Editing a helical minibinder against a bacterial polyketide cyclase/dehydrase

The starting design was a 94-residue minibinder that lay with its first helix against the target, a bacterial polyketide cyclase/dehydrase.

Target sequence: MTTSWSRSYCQEITASPEKVWAVLADVSTWKEWNAGVEAIEIEGAFASGVWFSMVLPDNEVFRSQLIDVSVPLHFVDATWIGETVVRVTHSIEPLPMDRCRVTFTANAEGPEAQDIGDGASADFPEVLVSLAMYVEKR

Starting binder sequence: SSEKEEVMERFDSLERLLNKALFRAILRRRKAEKAGGKKNKEIEKLEKKMKKFRELLEELEKIKDKFASGELSNEEAIEFLFEAAKRLKKIFFS

Computed backbone of the complex, before any changes:
């Protein structure tokens, strides 16, 4: 409770914020650019309060909730792993000349927050590069 | 990219693998604990793995810092990376 663990990674993408948002908000695309996602299902619209489930390569299943969706600039999801919560903020900052900077910020609170957060965000640099490549080719 | 950048990428890759391995061990330990604690031997085994992964991560970060500062040559860093990868494998399959 005394300190909150947090880590951020960013990537500049040569595409408009809206083009990046369209990809992020369509969970069916995630397996195309996020190697950590084998399958994903969302239980409604891409909106605050809605749950989604991800199957990871080792067959672990995580259920996460969208807790803040602010179109087209950011969304936050939360995943409870026992008493530890991991929140990931996905932010899109517009840049000149139809570009943007996308930032994934992981925040973890609870038992073993550092180890869980480090593990949950370990792939983010690679995931962000893959997202950029995916968006820029479309 | 320079040879130094390539070696730094190898540190980052190994660190990523170690972080994922530790995370996986934590998840498995918590799953075993949730089953009512009847798997005490499995919990102890996973805690041993977690400790070894943490120790290797700590050492990896120290050596990476020394390499980044110029205290280690490319060859010294590559030798460490080979040995660290072997240790990761040994812990993973233990």
């Amino acid at each position: 409770m005394t300190t909150s663990w947090s880590r951020s990674y960013c990537q500049e993408i040569t595409a408009s914020p809206e083009k990046v948002w369209a990809v992020l908000a369509d969970v069916s695309t995630w397996k195309e650019w996020n190697a950590g996602v084998e399958a994903i299902e969302i239980e409604g619209a891409f909106a605050s309060g809605v749950w989604f489930s991800m199957v990871l390569p080792d067959n672990e299943v995580f259920r996460s909730q969208l807790i803040d969706v602010s179109v087209p600039l950011h969304f936050v999801d939360a995943t409870w792993i026992g008493e530890t919560v991991v929140r990931v903020t996905h932010s899109i900052e517009p840049l000149p000349m139809d570009r943007c900077r996308v930032t994934f910020t992981a925040n973890a609170e609870g038992p073993e927050a550092q180890d869980i957060g480090d593990g949950a965000s370990a792939d983010f640099p690679e995931v962000l590069v893959s997202l950029a490549m995916y968006v820029e080719k479309r | 990219s320079s040879e130094k950048e390539e070696v730094m990428e190898r540190f980052d890759s190994l660190e990523r693998l170690l972080n994922k391995a530790l995370f996986r061990a934590i998840l498995r330990r918590r799953k075993a604990e949730k089953a009512g604690g009847k798997k005490n031997k499995e919990i102890e085994k996973l805690e041993k793995k977690m400790k070894k992964f943490r120790e290797l991560l700590e050492e990896l970060e120290k050596i990476k810092d020394k390499f980044a500062s110029g205290e280690l040559s490319n060859e010294e860093a590559i030798e460490f990376l080979f040995e660290a990868a072997k240790r990761l494998k040994k812990i993973f399959f233990s």

Binder F23, I26 and L27 covered a hydrophobic patch formed by target F62, I81, I116 and G119. Around it, binder R16, K20, R24, R29 and R30 formed salt bridges with acidic target residues, and R54 reached from the second helix to target E112 and D115.

All structures and binding outcomes here came from computer prediction, and none was measured experimentally. Each step edited the incumbent, the best binder so far, and was compared with it.

Step 1. L22R + L27D was predicted to diminish binding sharply. R22 added a salt bridge to target D115, but D27 put a carboxylate against target F62 and close to target E60. Burying charge beside like charge probably cost more than the new bridge returned. The starting design remained the incumbent.

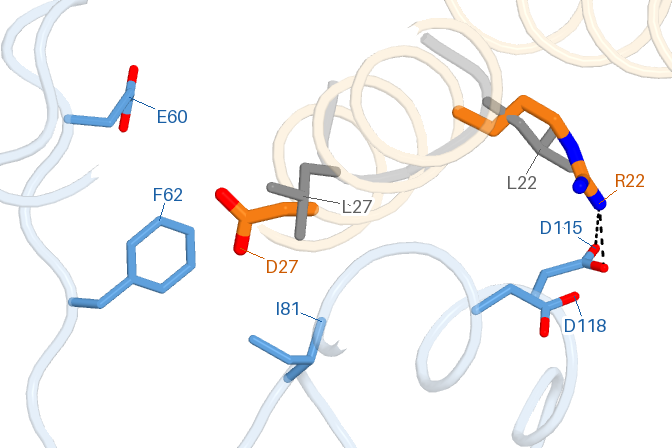
L27D and L22R near target E60, F62, I81 and D115, with old side chains gray, new ones orange and target residues blue. Only one of the repeated predictions is pictured each time, with dashes for its possible hydrogen bonds; a bond that most other predictions lack is treated as absent in the text.

Step 2. D12L + F23L was predicted to boost binding and became the incumbent. L23 kept the phenylalanine's packing on target I116 and G119 while giving up F62 and I81. Position 12 made no steady contact before or after. Leucine may have fitted the patch more easily, but the contacts did not explain the gain.

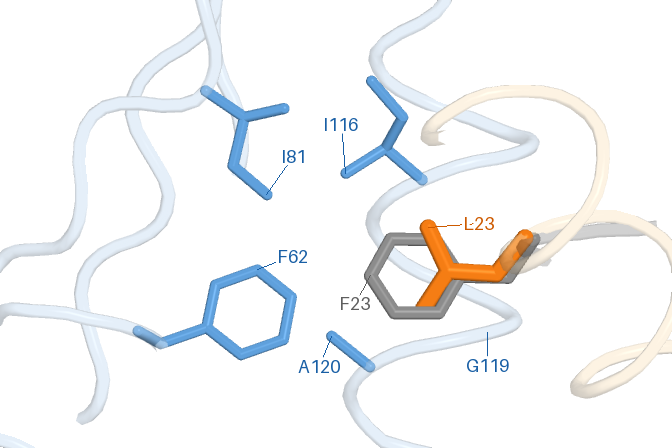
F23L beside target F62, I81, I116 and G119.

Step 3. L27I + R30M was predicted to bind more tightly, and both edits were kept. I27 stayed on target F62. R30 had hydrogen-bonded to target T84 and the backbone of I81 and P111, and bridged to E112; M30 instead packed on target I81 and G82. Nonpolar packing may have suited this edge of the patch, since polar groups must shed water to pair up.

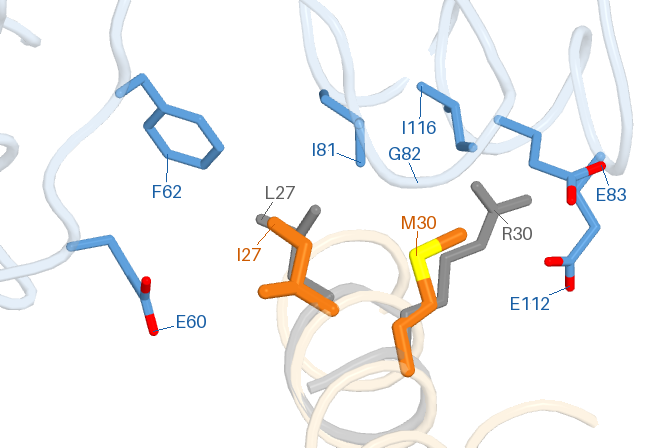
R30M and L27I near target F62, I81, G82 and E112.

Step 4. R29N + M30L was less likely to bind, by the model. The short, neutral N29 lost the salt bridge to target E112, and L30 kept target I81 but no longer reached G82. Either loss could have mattered, and the incumbent stood.

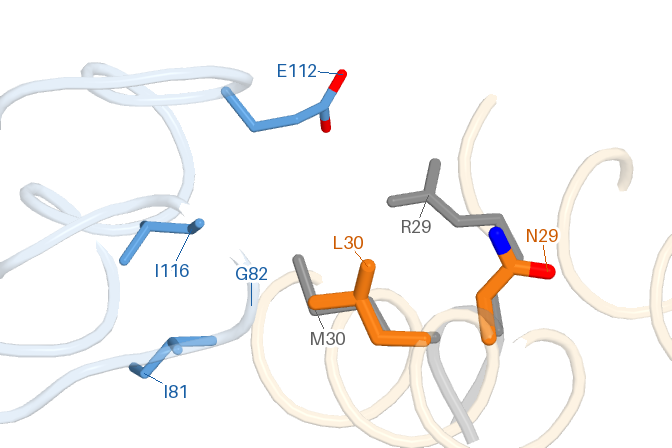
M30L and R29N near target I81, G82 and E112.

Step 5. N19G + K64A was predicted to bind far more weakly and was dropped. N19 had packed on target D118, whereas G19 only grazed target G119 and A122. Position 64, on the second helix, had no steady contact in either form. Binder R54 lost its bridge to target E112, and binder E61 came near the like charge of target D118. These shifts did not clearly account for so large a drop.

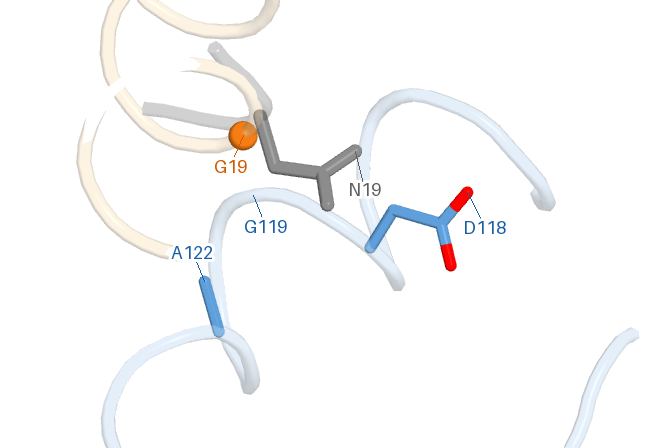
N19G facing target D118, G119 and A122.

Step 6. I26V + R54K was predicted to diminish binding greatly, so it was discarded. V26 held target I116 but lost D115, while K54 bridged to target D115 but no longer to E112. Binder M30 also slipped off target G82. Both edits looked conservative, yet each shortened a side chain, suggesting that reach mattered here.

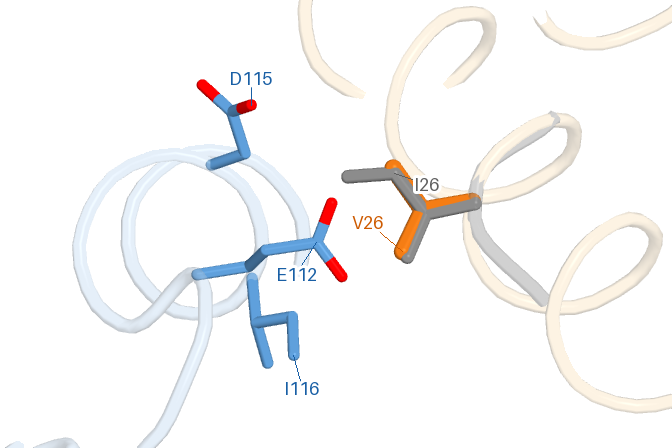
I26V beside target E112, D115 and I116.

Step 7. L23Y + R54E left the binder much less likely to bind, by the model. Y23 added packing on target I81 and A120, but brought a hydroxyl into a nonpolar site. E54 replaced salt bridges to target E112 and D115 with a like charge near D115. Repulsion was a plausible cause, though the tyrosine may have contributed. Neither edit was kept.

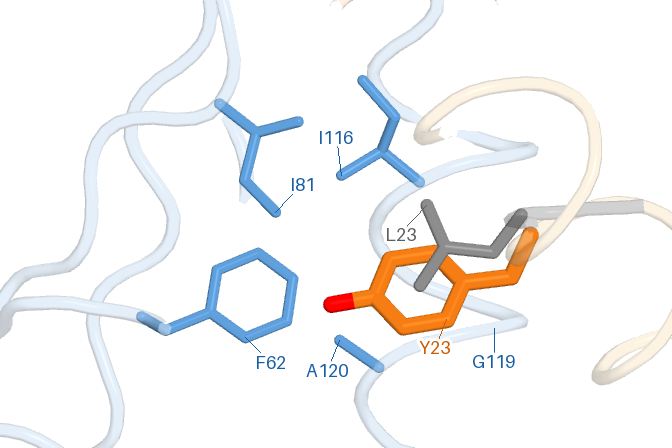
L23Y among target F62, I81, I116, G119 and A120.

Step 8. N19G + L22F was predicted to bind more tightly and became the incumbent. G19 again gave up target D118, and F22 packed on target D115 as leucine had. Further along the helix, binder L12 gained target P125 and E126, and binder R16 moved from target A122 to A35, although R54 lost its bridge to target E112. The helix appeared to have settled differently. Since N19G also featured in step 5, its effect seemed to depend on the accompanying edit.

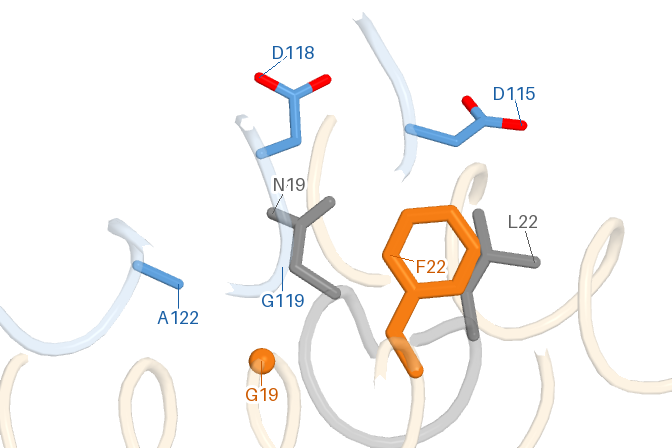
N19G and L22F facing target D115, D118, G119 and A122.

Step 9. With E15D + R29Q, binding was predicted to be far weaker, and the model could not place the binder reliably. E15 had only brushed target A122 and P125, while R29 had bridged to target E112. Glutamine removed that positive charge, and aspartate generally favors helices less than glutamate, but neither explanation could be checked. The incumbent stayed.

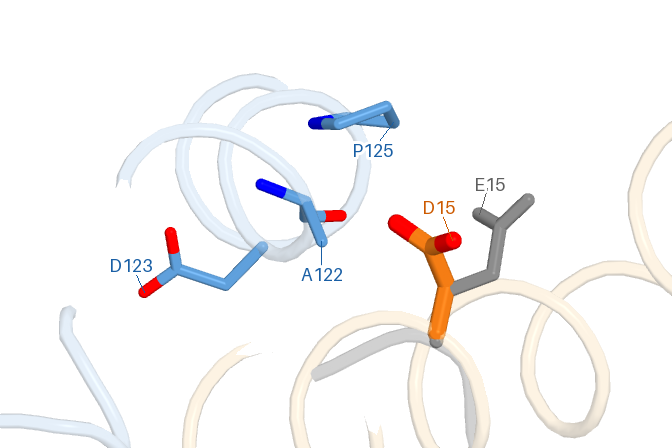
E15D near target A122, D123 and P125, with the variant laid onto the earlier design's pose.

Step 10. M50T + E61R left predicted binding about the same and was not adopted. Position 50 remained marginal, grazing target D115 instead of E112. E61 had bridged to target R7; R61 bridged to target D118 but sat near R7's like charge. With both charges nearby on the target, the reversal may simply have traded partners.

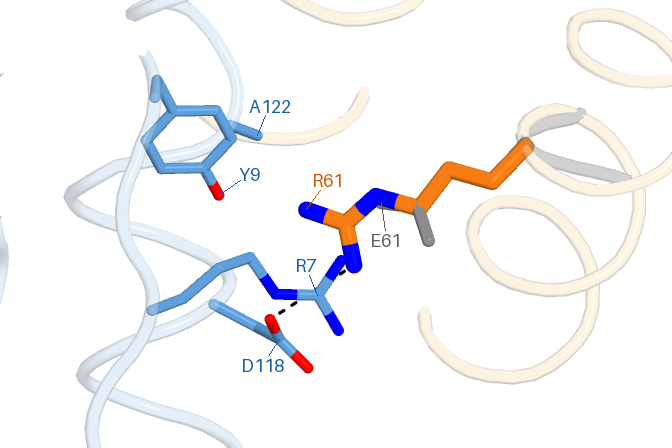
E61R near target R7, Y9 and D118.

Step 11. R24K + A77G made no appreciable difference to predicted binding. K24 preserved the salt bridge to target D58, so either basic side chain seemed adequate. Position 77, on the third helix, made no steady target contact in either form. The incumbent was retained.

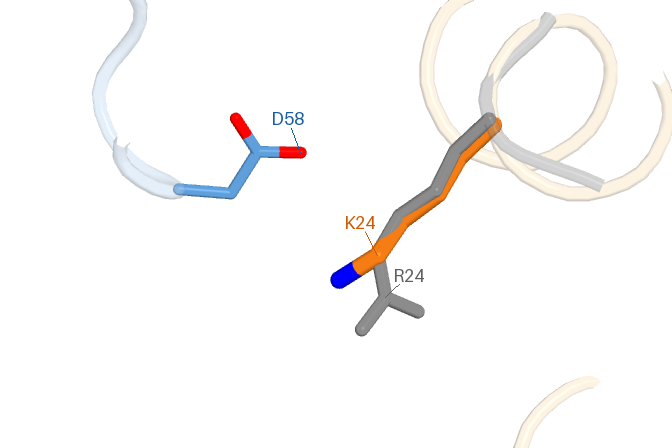
R24K opposite target D58.

Step 12. E9M + K20M was about as likely to bind as the incumbent, by the model, and did not replace it. M9 gained packing on target V129, where glutamate had made no steady contact. M20 lost the bridge to target D123, kept L56 and added P57. Either the new packing offset the lost bridge, or that bridge contributed little.

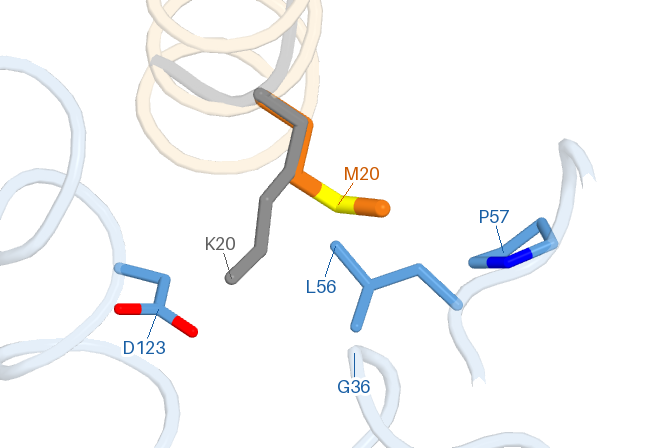
K20M near target L56, P57 and D123.

Step 13. G19Y + I27L was predicted to diminish binding severely and was set aside. Y19 packed on target D118 and A122, while L27 kept target F62 but exchanged I81 for E60. The contacts that binder L12 and R16 had gained in step 8 disappeared. Because leucine had occupied position 27 in earlier incumbents, the bulky tyrosine was the stronger suspect, perhaps propping the helix away.

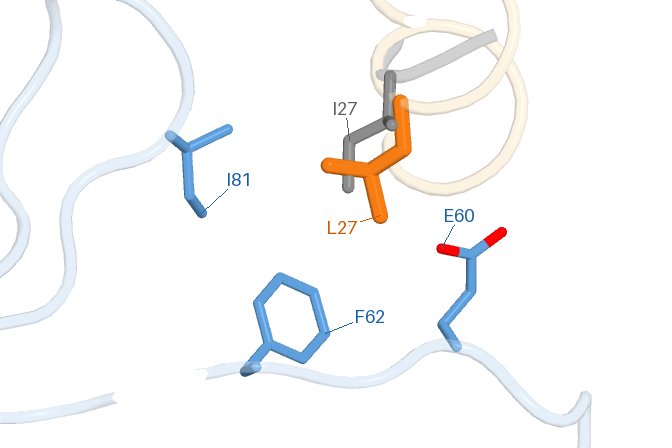
I27L beside target E60, F62 and I81.

Step 14. R24E + R54Y was far less likely to bind, by the model, which found no dependable arrangement for the complex. R24 had bridged to target D58, and R54 to target D115. Removing both positive charges and adding a negative one probably suited this acidic surface poorly. The incumbent stood.

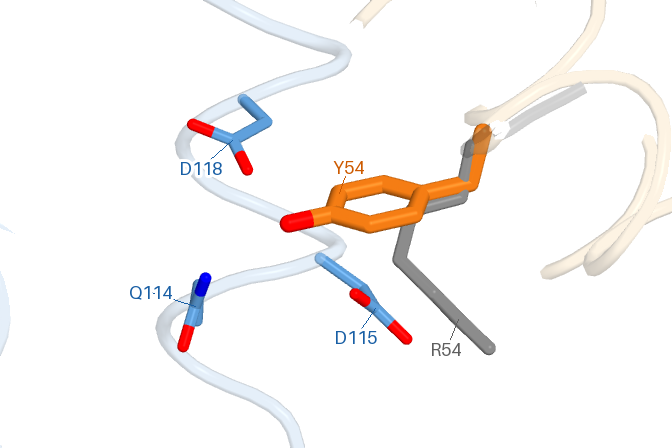
R54Y near target Q114, D115 and D118, with the variant laid onto the earlier design's pose.

Step 15. K20S + I26R was predicted to bind much more weakly, in a different pose, and was dropped. K20 had contacted target L56 and D123, and I26 target D115 and I116; neither replacement held a steady contact. Since step 12 had tolerated losing the lysine, a long, charged arginine at the closely packed position 26 seemed the likelier cause.

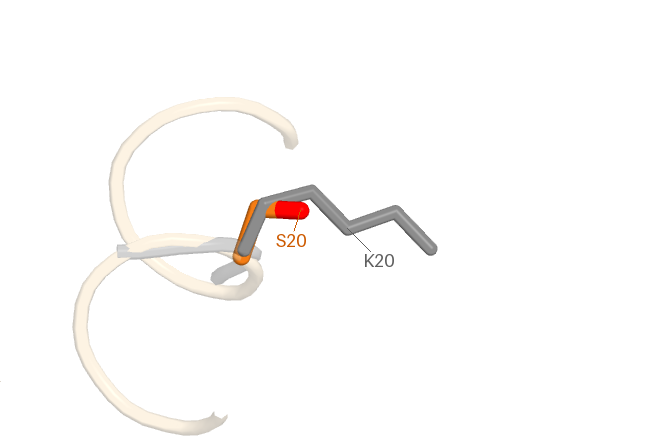
K20S, with the old binder laid onto the new pose and no target residue close enough to draw.

Step 16. For L12D + I27T, the model predicted a steep fall in binding. D12 lost the leucine's packing on target P125 and E126, and the smaller, polar T27 kept target F62 but lost I81. Binder R16, K20 and L23 also shed contacts. Removing nonpolar surface at two separate sites apparently loosened the helix, and neither edit was kept.

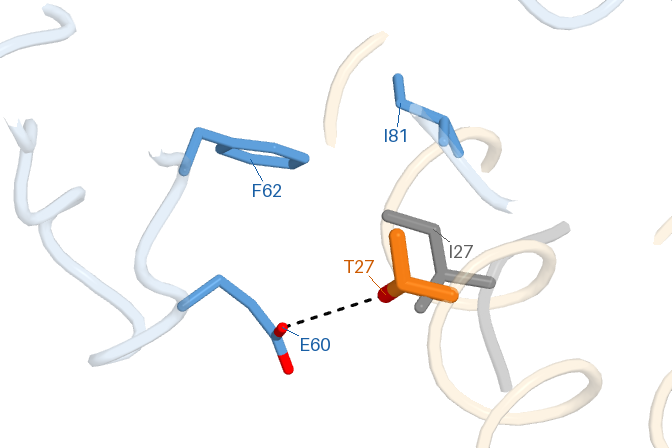
I27T beside target E60, F62 and I81.

Step 17. E15D + R29Y was predicted to diminish binding drastically, leaving no trustworthy pose and the incumbent unchanged. As in step 9, the edits shortened the side chain near target A122 and P125 and removed the charge paired with target E112. R29N had retained a pose in step 4, which cast suspicion on E15D, though it was never tried alone.

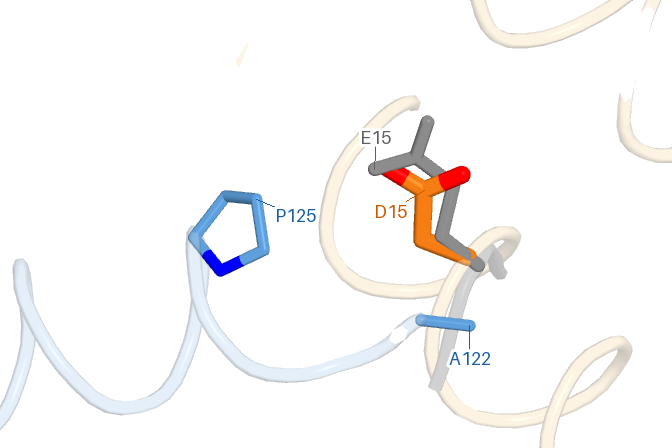
E15D near target A122 and P125.

Step 18. F22T + L23F was predicted to bind far more weakly and was not carried forward. T22 still touched target D115. F23 covered target F62, I81, I116 and G119, as L23 did in this incumbent, but missed A120. As in step 13, binder L12 lost its packing and R16 returned to target A122. The helix's seating may have depended on the large F22 beside the smaller L23.

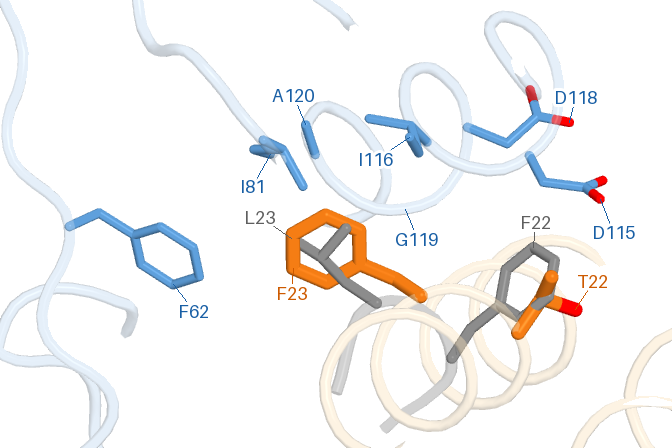
L23F and F22T near target F62, I81, D115, I116, G119 and A120.

Step 19. K20A + I27Y left predicted binding essentially unchanged, and the incumbent stayed. A20 gave up target L56 and D123 and only skimmed G119. Y27 packed on target E60 instead of F62 and I81, while binder R54 gained packing on target D118. The new contacts may have compensated, and the lysine again looked dispensable.

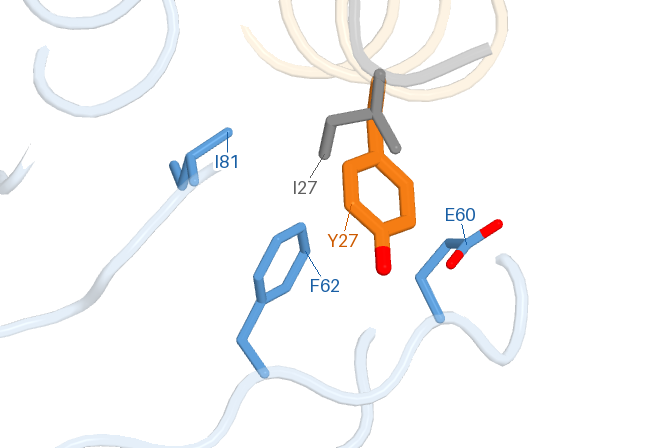
I27Y beside target E60, F62 and I81.

The best design was therefore the incumbent from step 8, carrying D12L + N19G + L22F + F23L + L27I + R30M. It was predicted to bind much more tightly than the start, with a confidently modelled interface.

Final binder sequence: SSEKEEVMERFLSLERLLGKAFLRAIIRRMKAEKAGGKKNKEIEKLEKKMKKFRELLEELEKIKDKFASGELSNEEAIEFLFEAAKRLKKIFFS

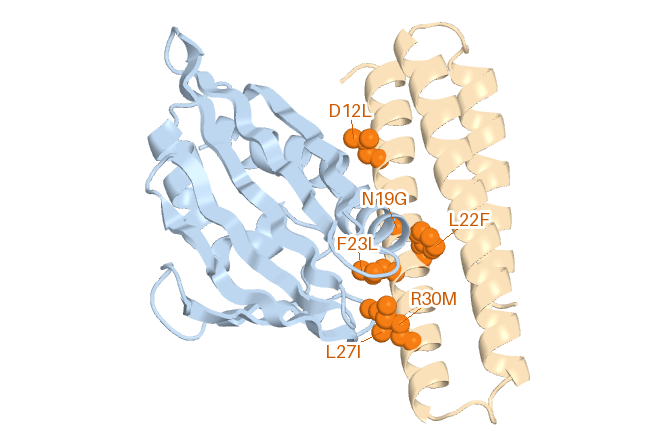
The final complex, with the target pale blue, the binder pale orange and side chains that differ from the start as orange spheres.

Because edits came in pairs, preferences at single positions remained inferences. The predictions favored a nonpolar stripe along the binder's first helix: L23, I26, I27 and M30 over target F62, I81, G82, I116 and A120, with L12 on target P125 and E126. They also favored tiny G19 together with aromatic F22, the latter resting on target D115.

Around that stripe, the predictions favored positive charges facing the target's acids: binder R29 at E112, R54 at D115, arginine or lysine at 24 facing D58, and the never-edited R16 at E126. Binder positions 20 and 61 were more forgiving. The changes to avoid, judging from variants predicted to bind more weakly, were acids at binder positions 24, 27 or 54, aspartate at 12 or 15, bulk at 19, aromatic rings at 23, a smaller or charged residue at 26, and loss of arginine at 29 or 54.